User: The target is an SDR family oxidoreductase from Actinomycetes, possibly one domain of it: MTLSEQLPSDARIAVVTGASSGIGEATARQLATQGYHVVIGARRVDRLEKLASEIGGTALQLDVTDEDSVAAFTAVIPRASVLINNAGGAKGLAPVIDADLDDWRWMWETNVLGTLRVTKALLPKLIESGDALVVTITSVAAFEAYD

The starting design is a 75-residue minibinder: RIQTINIIIDEFPDGSLQATLRNGDDPVSVHVDDTDPDNYVGVVIDIDDDDITITIIIKDKDGNILDSKSITLLR

Co-folded model of the target and the binder:
Amino acid sequence: MTLSEQLPSDARIAVVTGASSGIGEATARQLATQGYHVVIGARRVDRLEKLASEIGGTALQLDVTDEDSVAAFTAVIPRASVLINNAGGAKGLAPVIDADLDDWRWMWETNVLGTLRVTKALLPKLIESGDALVVTITSVAAFEAYD
Amino acid sequence: RIQTINIIIDEFPDGSLQATLRNGDDPVSVHVDDTDPDNYVGVVIDIDDDDITITIIIKDKDGNILDSKSITLLR
């Protein structure tokens, strides 16, 4: 069953990925207070169901590293005017010499490619909205300097 | 028409945070200090016809707001 069967035809929809984490959860709650129907997606659906109930939103399983998961997630969303890319993060605080390459591959797959997969899949719906906003939130582990 | 905003949150080994925003190509910096690893960051996005206000919030594990910084960007 798609959201178009459950929502008014004029409902504004915001999509938040990674909503089971603190940043994604806070963003989802705020968007709901602003009148958006919020579709929240993360790998851990059980944590999403409580949040969705509290904000009147929709919780769906989403693994941004899995194209079939992204396709299934986006297929039930009839329209979107806001996309918050928040799935991902930094792994490890270990010094570079102890770094695990699998953690770095995961960061690339999640932060870079995962963002692209979701944005690309929703792009027709974002364009159709006429006035879309895409926000991408990336947390990085710092050995990077700031100005 | 699609507006893009990129928010990069850098987490330092001492637990401190720095947020950098770009509205399209235009960089904007917001700084929040946090040295307690048990705290977490929230991002609040307030969307208006003309403006987008982004608030970076530091909360403790009980949900109390310890610090916040806001920036308003043109839509």
């Amino acid at each position: 069953m798609t959201l178009s069967e459950q929502l008014p035809s004029d409902a504004r929809i915001a999509v938040v990925t990674g909503a089971s984490s603190g940043i994604g959860e806070a963003t989802a709650r705020q968007l709901a207070t602003q009148g958006y129907h919020v579709v929240i997606g993360a790998r851990r659906v059980d944590r999403l169901e409580k949040l969705a109930s509290e904000i009147g939103g929709t919780a769906l399983q989403l693994d941004v590293t899995d194209e079939d998961s992204v396709a299934a997630f986006t297929a039930v969303i009839p329209r979107a005017s806001v996309l918050i890319n928040n799935a991902g993060g930094a792994k490890g605080l270990a010094p570079v010499i102890d770094a695990d390459l699998d953690d770095w591959r995961w960061m690339w797959e999640t932060n870079v490619l995962g963002t692209l997969r979701v944005t690309k899949a929703l792009l027709p719906k974002l364009i159709e909205s006429g006035d879309a906003l895409v926000v991408t939130i990336t947390s990085v582990a710092a050995f990077e300097a700031y100005d | 028409r699609i507006q893009t905003i990129n928010i990069i949150i850098d987490e330092f080994p001492d637990g401190s945070l720095q947020a950098t925003l770009r509205n399209g190509d235009d960089p904007v910096s917001v700084h929040v200090d946090d040295t307690d690893p048990d705290n977490y960051v929230g991002v609040v996005i307030d969307i208006d016809d003309d403006d987008i206000t982004i608030t970076i919030i530091i909360k403790d594990k009980d949900g109390n707001i310890l610090d916040s910084k806001s920036i308003t960007l043109l839509r």

Where does it sit?

Expert: Its first strand pairs, backbone to backbone, with target residues A132 to A142. Its fourth strand lies against the target helix carrying I23, T27, Q30 and Q34. None of these binders has been made or tested, so structures and outcomes alike are predictions. Each round mutates the best design so far, and only improvements carry forward.

User: Do I7Y and I47F make it a weaker binder?

Expert: Yes, it is predicted to be much weaker. Binder I7 packs against target V135 and I137, whereas tyrosine leaves V135 and reaches target I23, suggesting the ring fits poorly beside the strand. F47 adds contacts with target Q34 and Y36, but binder Q3 and I5 lose target L133. Either mutation could be responsible.

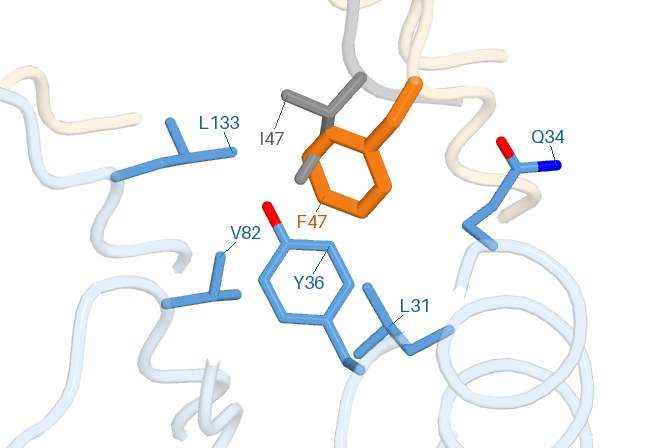
I47F is shown with the old side chain gray, the new one orange, and target L31, Q34, Y36, V82 and L133 blue. These views use one predicted model apiece and draw its polar contacts as dashes; the text goes by what most predictions agree on, which may be fewer bonds.

User: Which direction does binding move with D10V, F12Y and T20I?

Expert: Predicted binding stays about flat. V10 rests on target V140 and A142, where aspartate only grazes V140. Y12 keeps phenylalanine's contact with target A142, and position 20 stays off the interface.

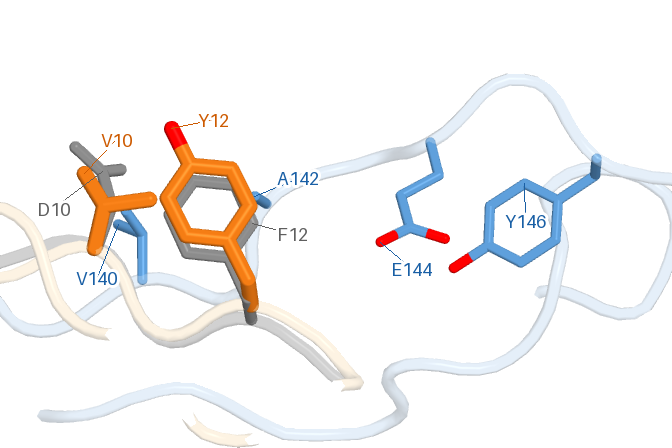
D10V and F12Y are shown with target V140, A142, E144 and Y146.

User: Are V43L and V44D bad news for binding?

Expert: No, the prediction is good news, and both carry forward. L43 keeps target I23 but loses I137 and a backbone hydrogen bond to T27. D44 adds a hydrogen bond to target Q30, which valine's side chain cannot make, and the backbone of binder I45 now bonds to target Q30 and Q34. A better polar match with the helix may explain the gain.

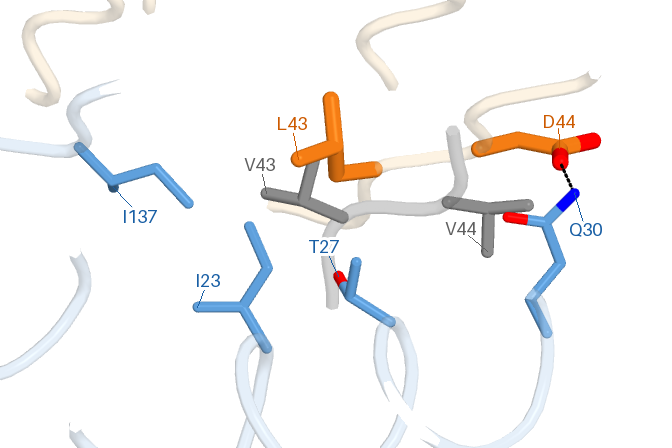
V43L and V44D are shown with target I23, T27, Q30 and I137.

User: Is a variant with I7H and E11I likely to gain or lose affinity?

Expert: It is expected to lose affinity. H7 keeps the strand pairing but gives up target V135. I11 gains contact with target L93 and backbone bonds to V140 and A142, so the more polar ring at 7 seems the likelier cost.

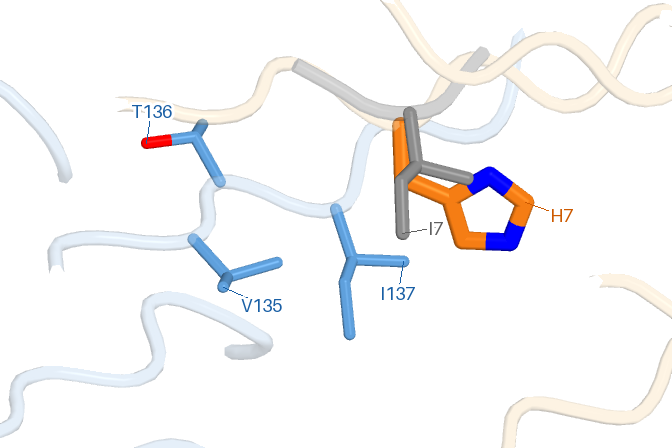
I7H is shown with target V135, T136 and I137.

User: Do I2L, I5L and I47Q weaken binding?

Expert: Yes, predicted binding is weaker. Binder I2 touches target L126, I127 and A132, while the differently branched leucine keeps only A132. L5 adds target L133, and Q47 trades packing against target Y36 for hydrogen bonds to it and R12. The lost hydrophobic contacts may outweigh these additions.

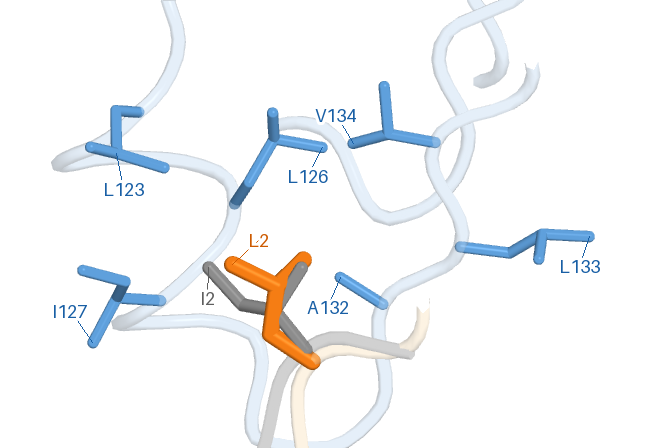
I2L is shown with target L123, L126, I127 and A132 to V134.

User: Which way does binding go with I2L, I9E and R75P?

Expert: Sharply downward, in the prediction. L2 again loses target L126 and I127. E9 moves from target I137 to I23, putting a charge against a hydrophobic side chain, and P75 removes the salt bridge to target D131. Each could contribute.

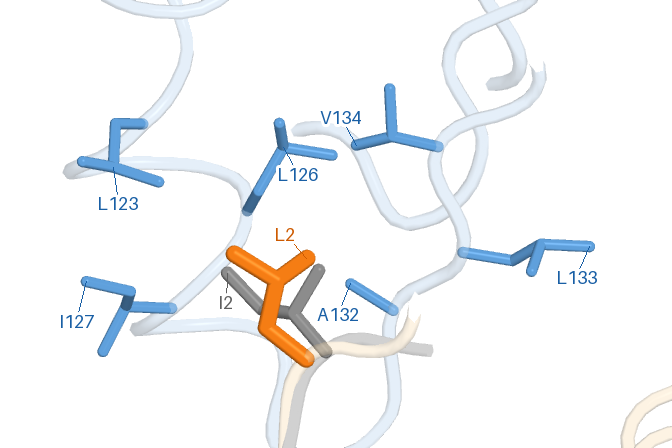
I2L is shown beside target L126, I127, A132 and their neighbors.

User: Are I7W and P13E bad news?

Expert: Yes, very bad news for predicted binding. Like tyrosine, W7 leaves target V135 and reaches I23. Position 13 has no stable contact before or after, which points toward the bulky ring as the problem.

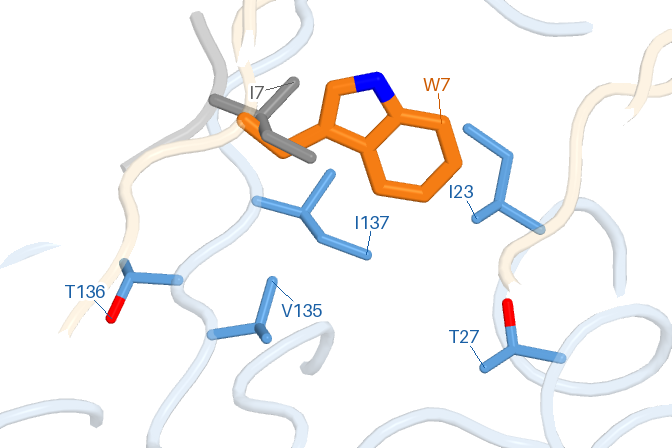
I7W is shown with target I23, T27 and V135 to I137.

User: Should I expect a gain or a loss from I5T, I8Q and I45V?

Expert: A loss of predicted affinity. T5 keeps its contacts but brings a hydroxyl to hydrophobic target V135, and position 8 stays peripheral. V45 trades backbone bonds to target Q30 and Q34 for one to Y36, and settles against L31, V82 and L133. Binder I2, I7 and L43 all lose some packing, so the cause is hard to place.

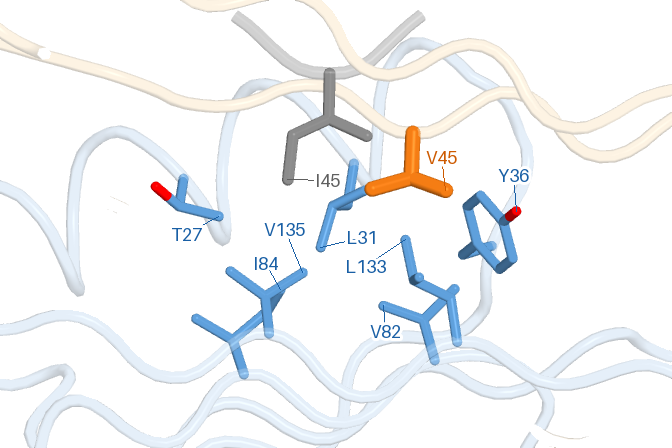
I45V is shown with target residues including L31, Y36, V82 and L133.

User: Do G42A and L43R make a weaker binder?

Expert: Yes, far weaker by prediction. Beforehand, G42 grazes target I23 and L43 rests against it. The mutant cannot be placed reliably on the target, so there are no new contacts to read. Arginine's charge plausibly suits this hydrophobic spot poorly, though alanine could also crowd it.

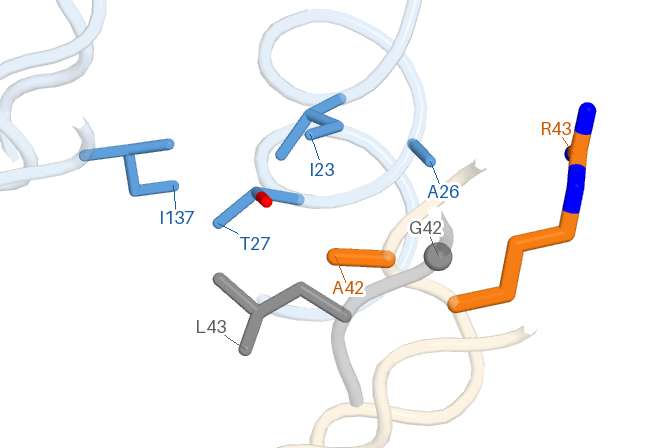
G42A and L43R are shown with target I23, A26, T27 and I137.

User: Where does binding move with Q3H and I5V?

Expert: Upward in the prediction, so both join the best design so far. H3 adds packing against target L133, while the smaller V5 loses target V135. Both keep their strand pairing, and binder V41 gains target I23. This round alone cannot say which mutation helps.

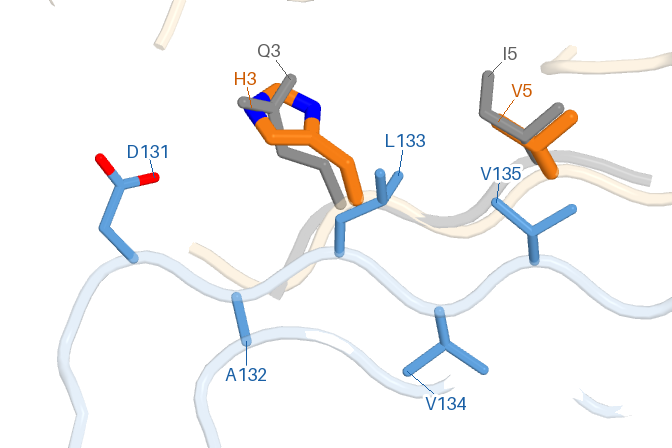
Q3H and I5V are shown with target D131 to V135.

User: Are L43F and I45T bad news for the binder?

Expert: Yes, modelled binding falls. F43 reaches beyond target I23 to T27, I84, V135 and I137. T45 keeps its backbone bonds and adds a hydrogen bond to target Q30. The interface gains contacts, so they do not explain the decline.

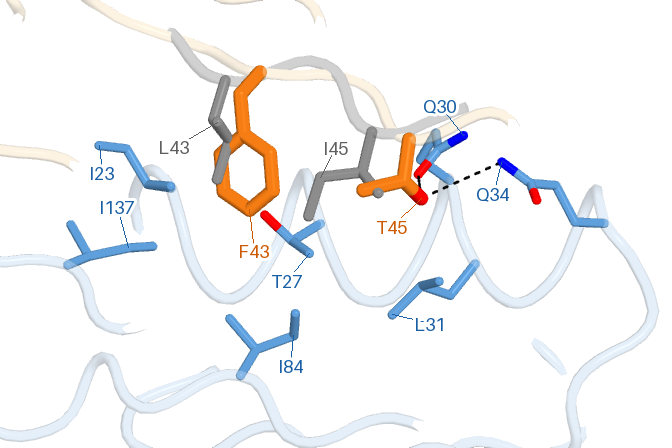
L43F and I45T are shown with target residues including I23, T27, Q30, Q34, I84 and I137.

User: Is affinity likely to rise or fall with P13M, D14H and I47Y?

Expert: It is predicted to fall. M13 loses proline's contact with target E144, and position 14 stays clear of the target. Y47 leaves target Q34 and Y36 for V82 and the backbone of D131. Either the loop change or the relocated ring could be costly.

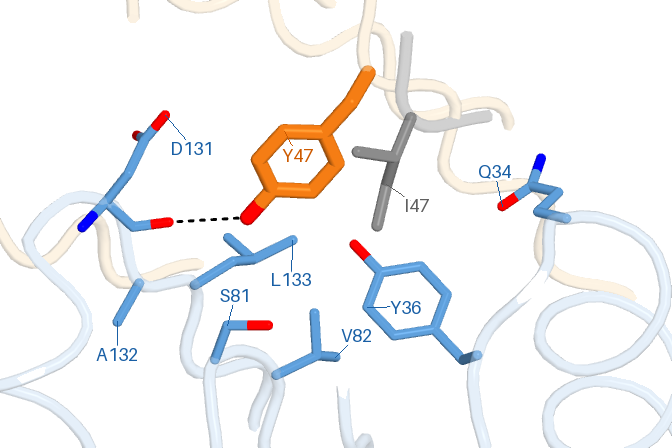
I47Y is shown with target residues including Q34, Y36, V82 and D131.

User: Do T4I, D10V and L43V weaken binding?

Expert: No, they are predicted to strengthen it, and all three carry forward. I4 packs against target V134, which threonine only brushes. V10 covers target V140 and A142, and V43, the starting residue, keeps leucine's contacts with target I23 and Q30. Added hydrophobic contact along the strand plausibly helps, although D10V brings no clear gain with its earlier partners.

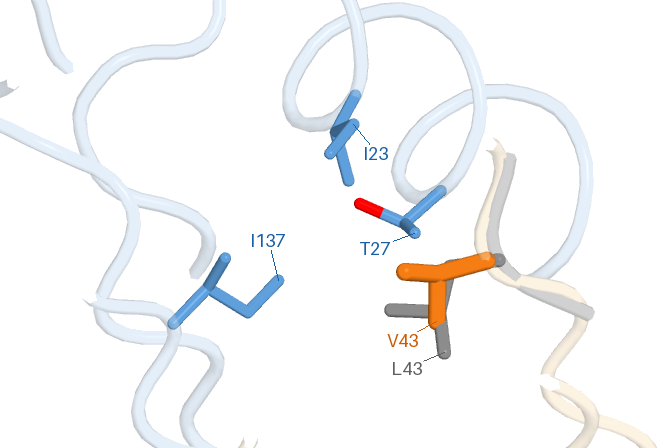
L43V is shown with target I23, T27 and I137.

User: Which direction does binding take with I7T, E11K and V43F?

Expert: Downward, as computed. The smaller, polar T7 loses target V135, while K11 keeps the backbone pairing. F43 adds target V135 and I137, which apparently does not compensate and may itself be a poor fit.

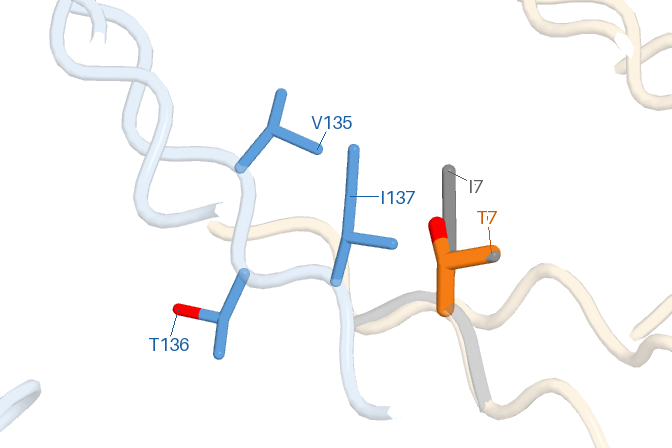
I7T is shown with target V135, T136 and I137.

User: Are E11Q and D48E bad news?

Expert: Neither good nor bad, with predicted binding about the same. Position 11 bonds to target V140 and A142 through its backbone, which glutamine preserves. Position 48 has no lasting target contact either way.

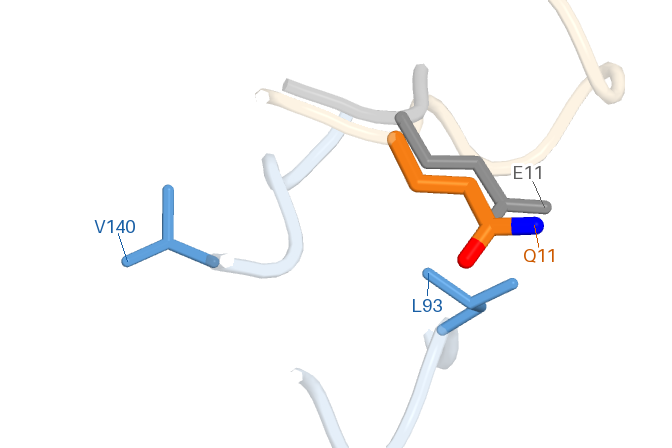
E11Q is shown with target L93 and V140.

User: Would R1Q with D44L gain or lose affinity?

Expert: Probably neither, as predicted affinity holds. Q1 keeps the backbone bonds to target G130 and A132. In this design D44 only brushes target Q30, as does leucine, so aspartate seems dispensable here.

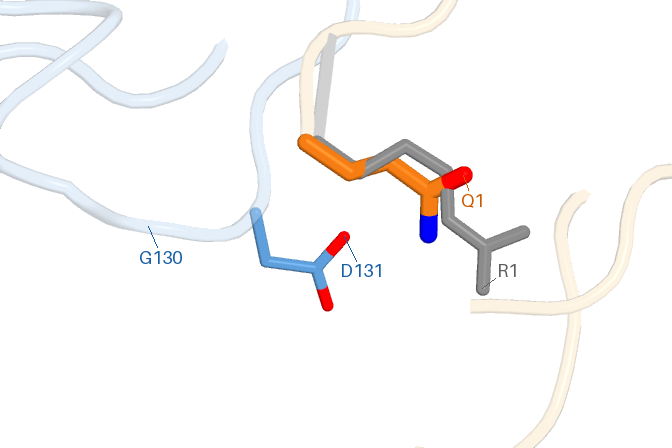
R1Q is shown with target G130 and D131.

User: Do I7T, E11D and D46A make the binder weaker?

Expert: Yes, the prediction is weaker binding. T7 again loses target V135, and binder V43 loses its backbone bond to target Q30. D11 keeps the pairing and position 46 still only skims target Q34, leaving I7T the main suspect.

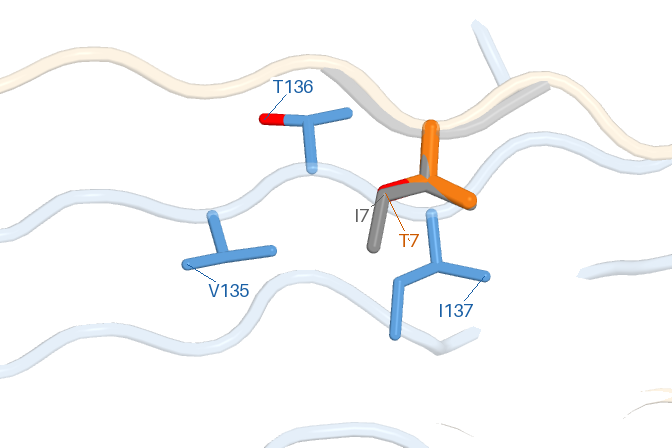
I7T is shown beside target V135 to I137.

User: Which way does binding move with H3Q and T20I?

Expert: It stays roughly level in the prediction. Q3 keeps its backbone bonds but loses target L133, and position 20 remains away from the target. Histidine thus appears optional, hinting that I5V matters more in their shared gain.

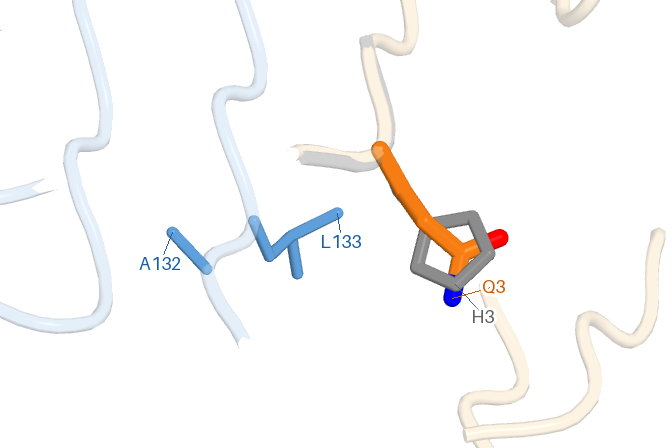
H3Q is shown with target A132 and L133.

User: Which design is best overall?

Expert: The one from the round with T4I, D10V and L43V. It differs from the start by Q3H, T4I, I5V, D10V and V44D, and is predicted to bind far better, with a confidently modelled interface.

Its sequence is: RIHIVNIIIVEFPDGSLQATLRNGDDPVSVHVDDTDPDNYVGVDIDIDDDDITITIIIKDKDGNILDSKSITLLR

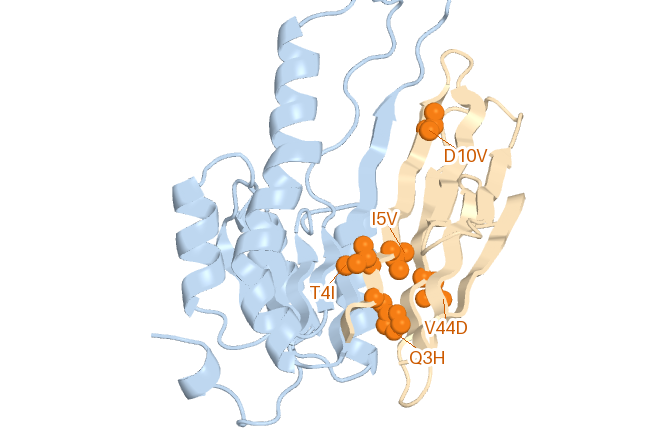
The final complex shows the target in pale blue and the binder in pale orange, with side chains changed from the start as orange spheres.

User: What does this target want from a binder?

Expert: The predictions favor a first strand whose backbone pairs with target G130 to A142 and whose packing side chains are mostly compact, branched and hydrophobic. That means binder I2 against target L126 and I127, binder I4 against target V134, binder V5 and I7 against target V135, and perhaps binder V10 over target V140. Positions 1, 3 and 11 work mainly through the backbone and tolerate glutamine.

Along the target helix, they favor valine or leucine at binder 43 against target I23, and isoleucines at 45 and 47, whose backbones bond to the helix's glutamines. Binder P13 near target E144 and binder R75 near target D131 also look worth keeping.

They disfavor aromatic or polar residues at binder 7, all of which lose target V135 when tried. Leucine at 2, phenylalanine or arginine at 43, and aromatic rings or glutamine at 47 also appear only in poorer designs. Because the mutations come in groups, these preferences are inferences, and extra contacts alone do not ensure better predicted binding.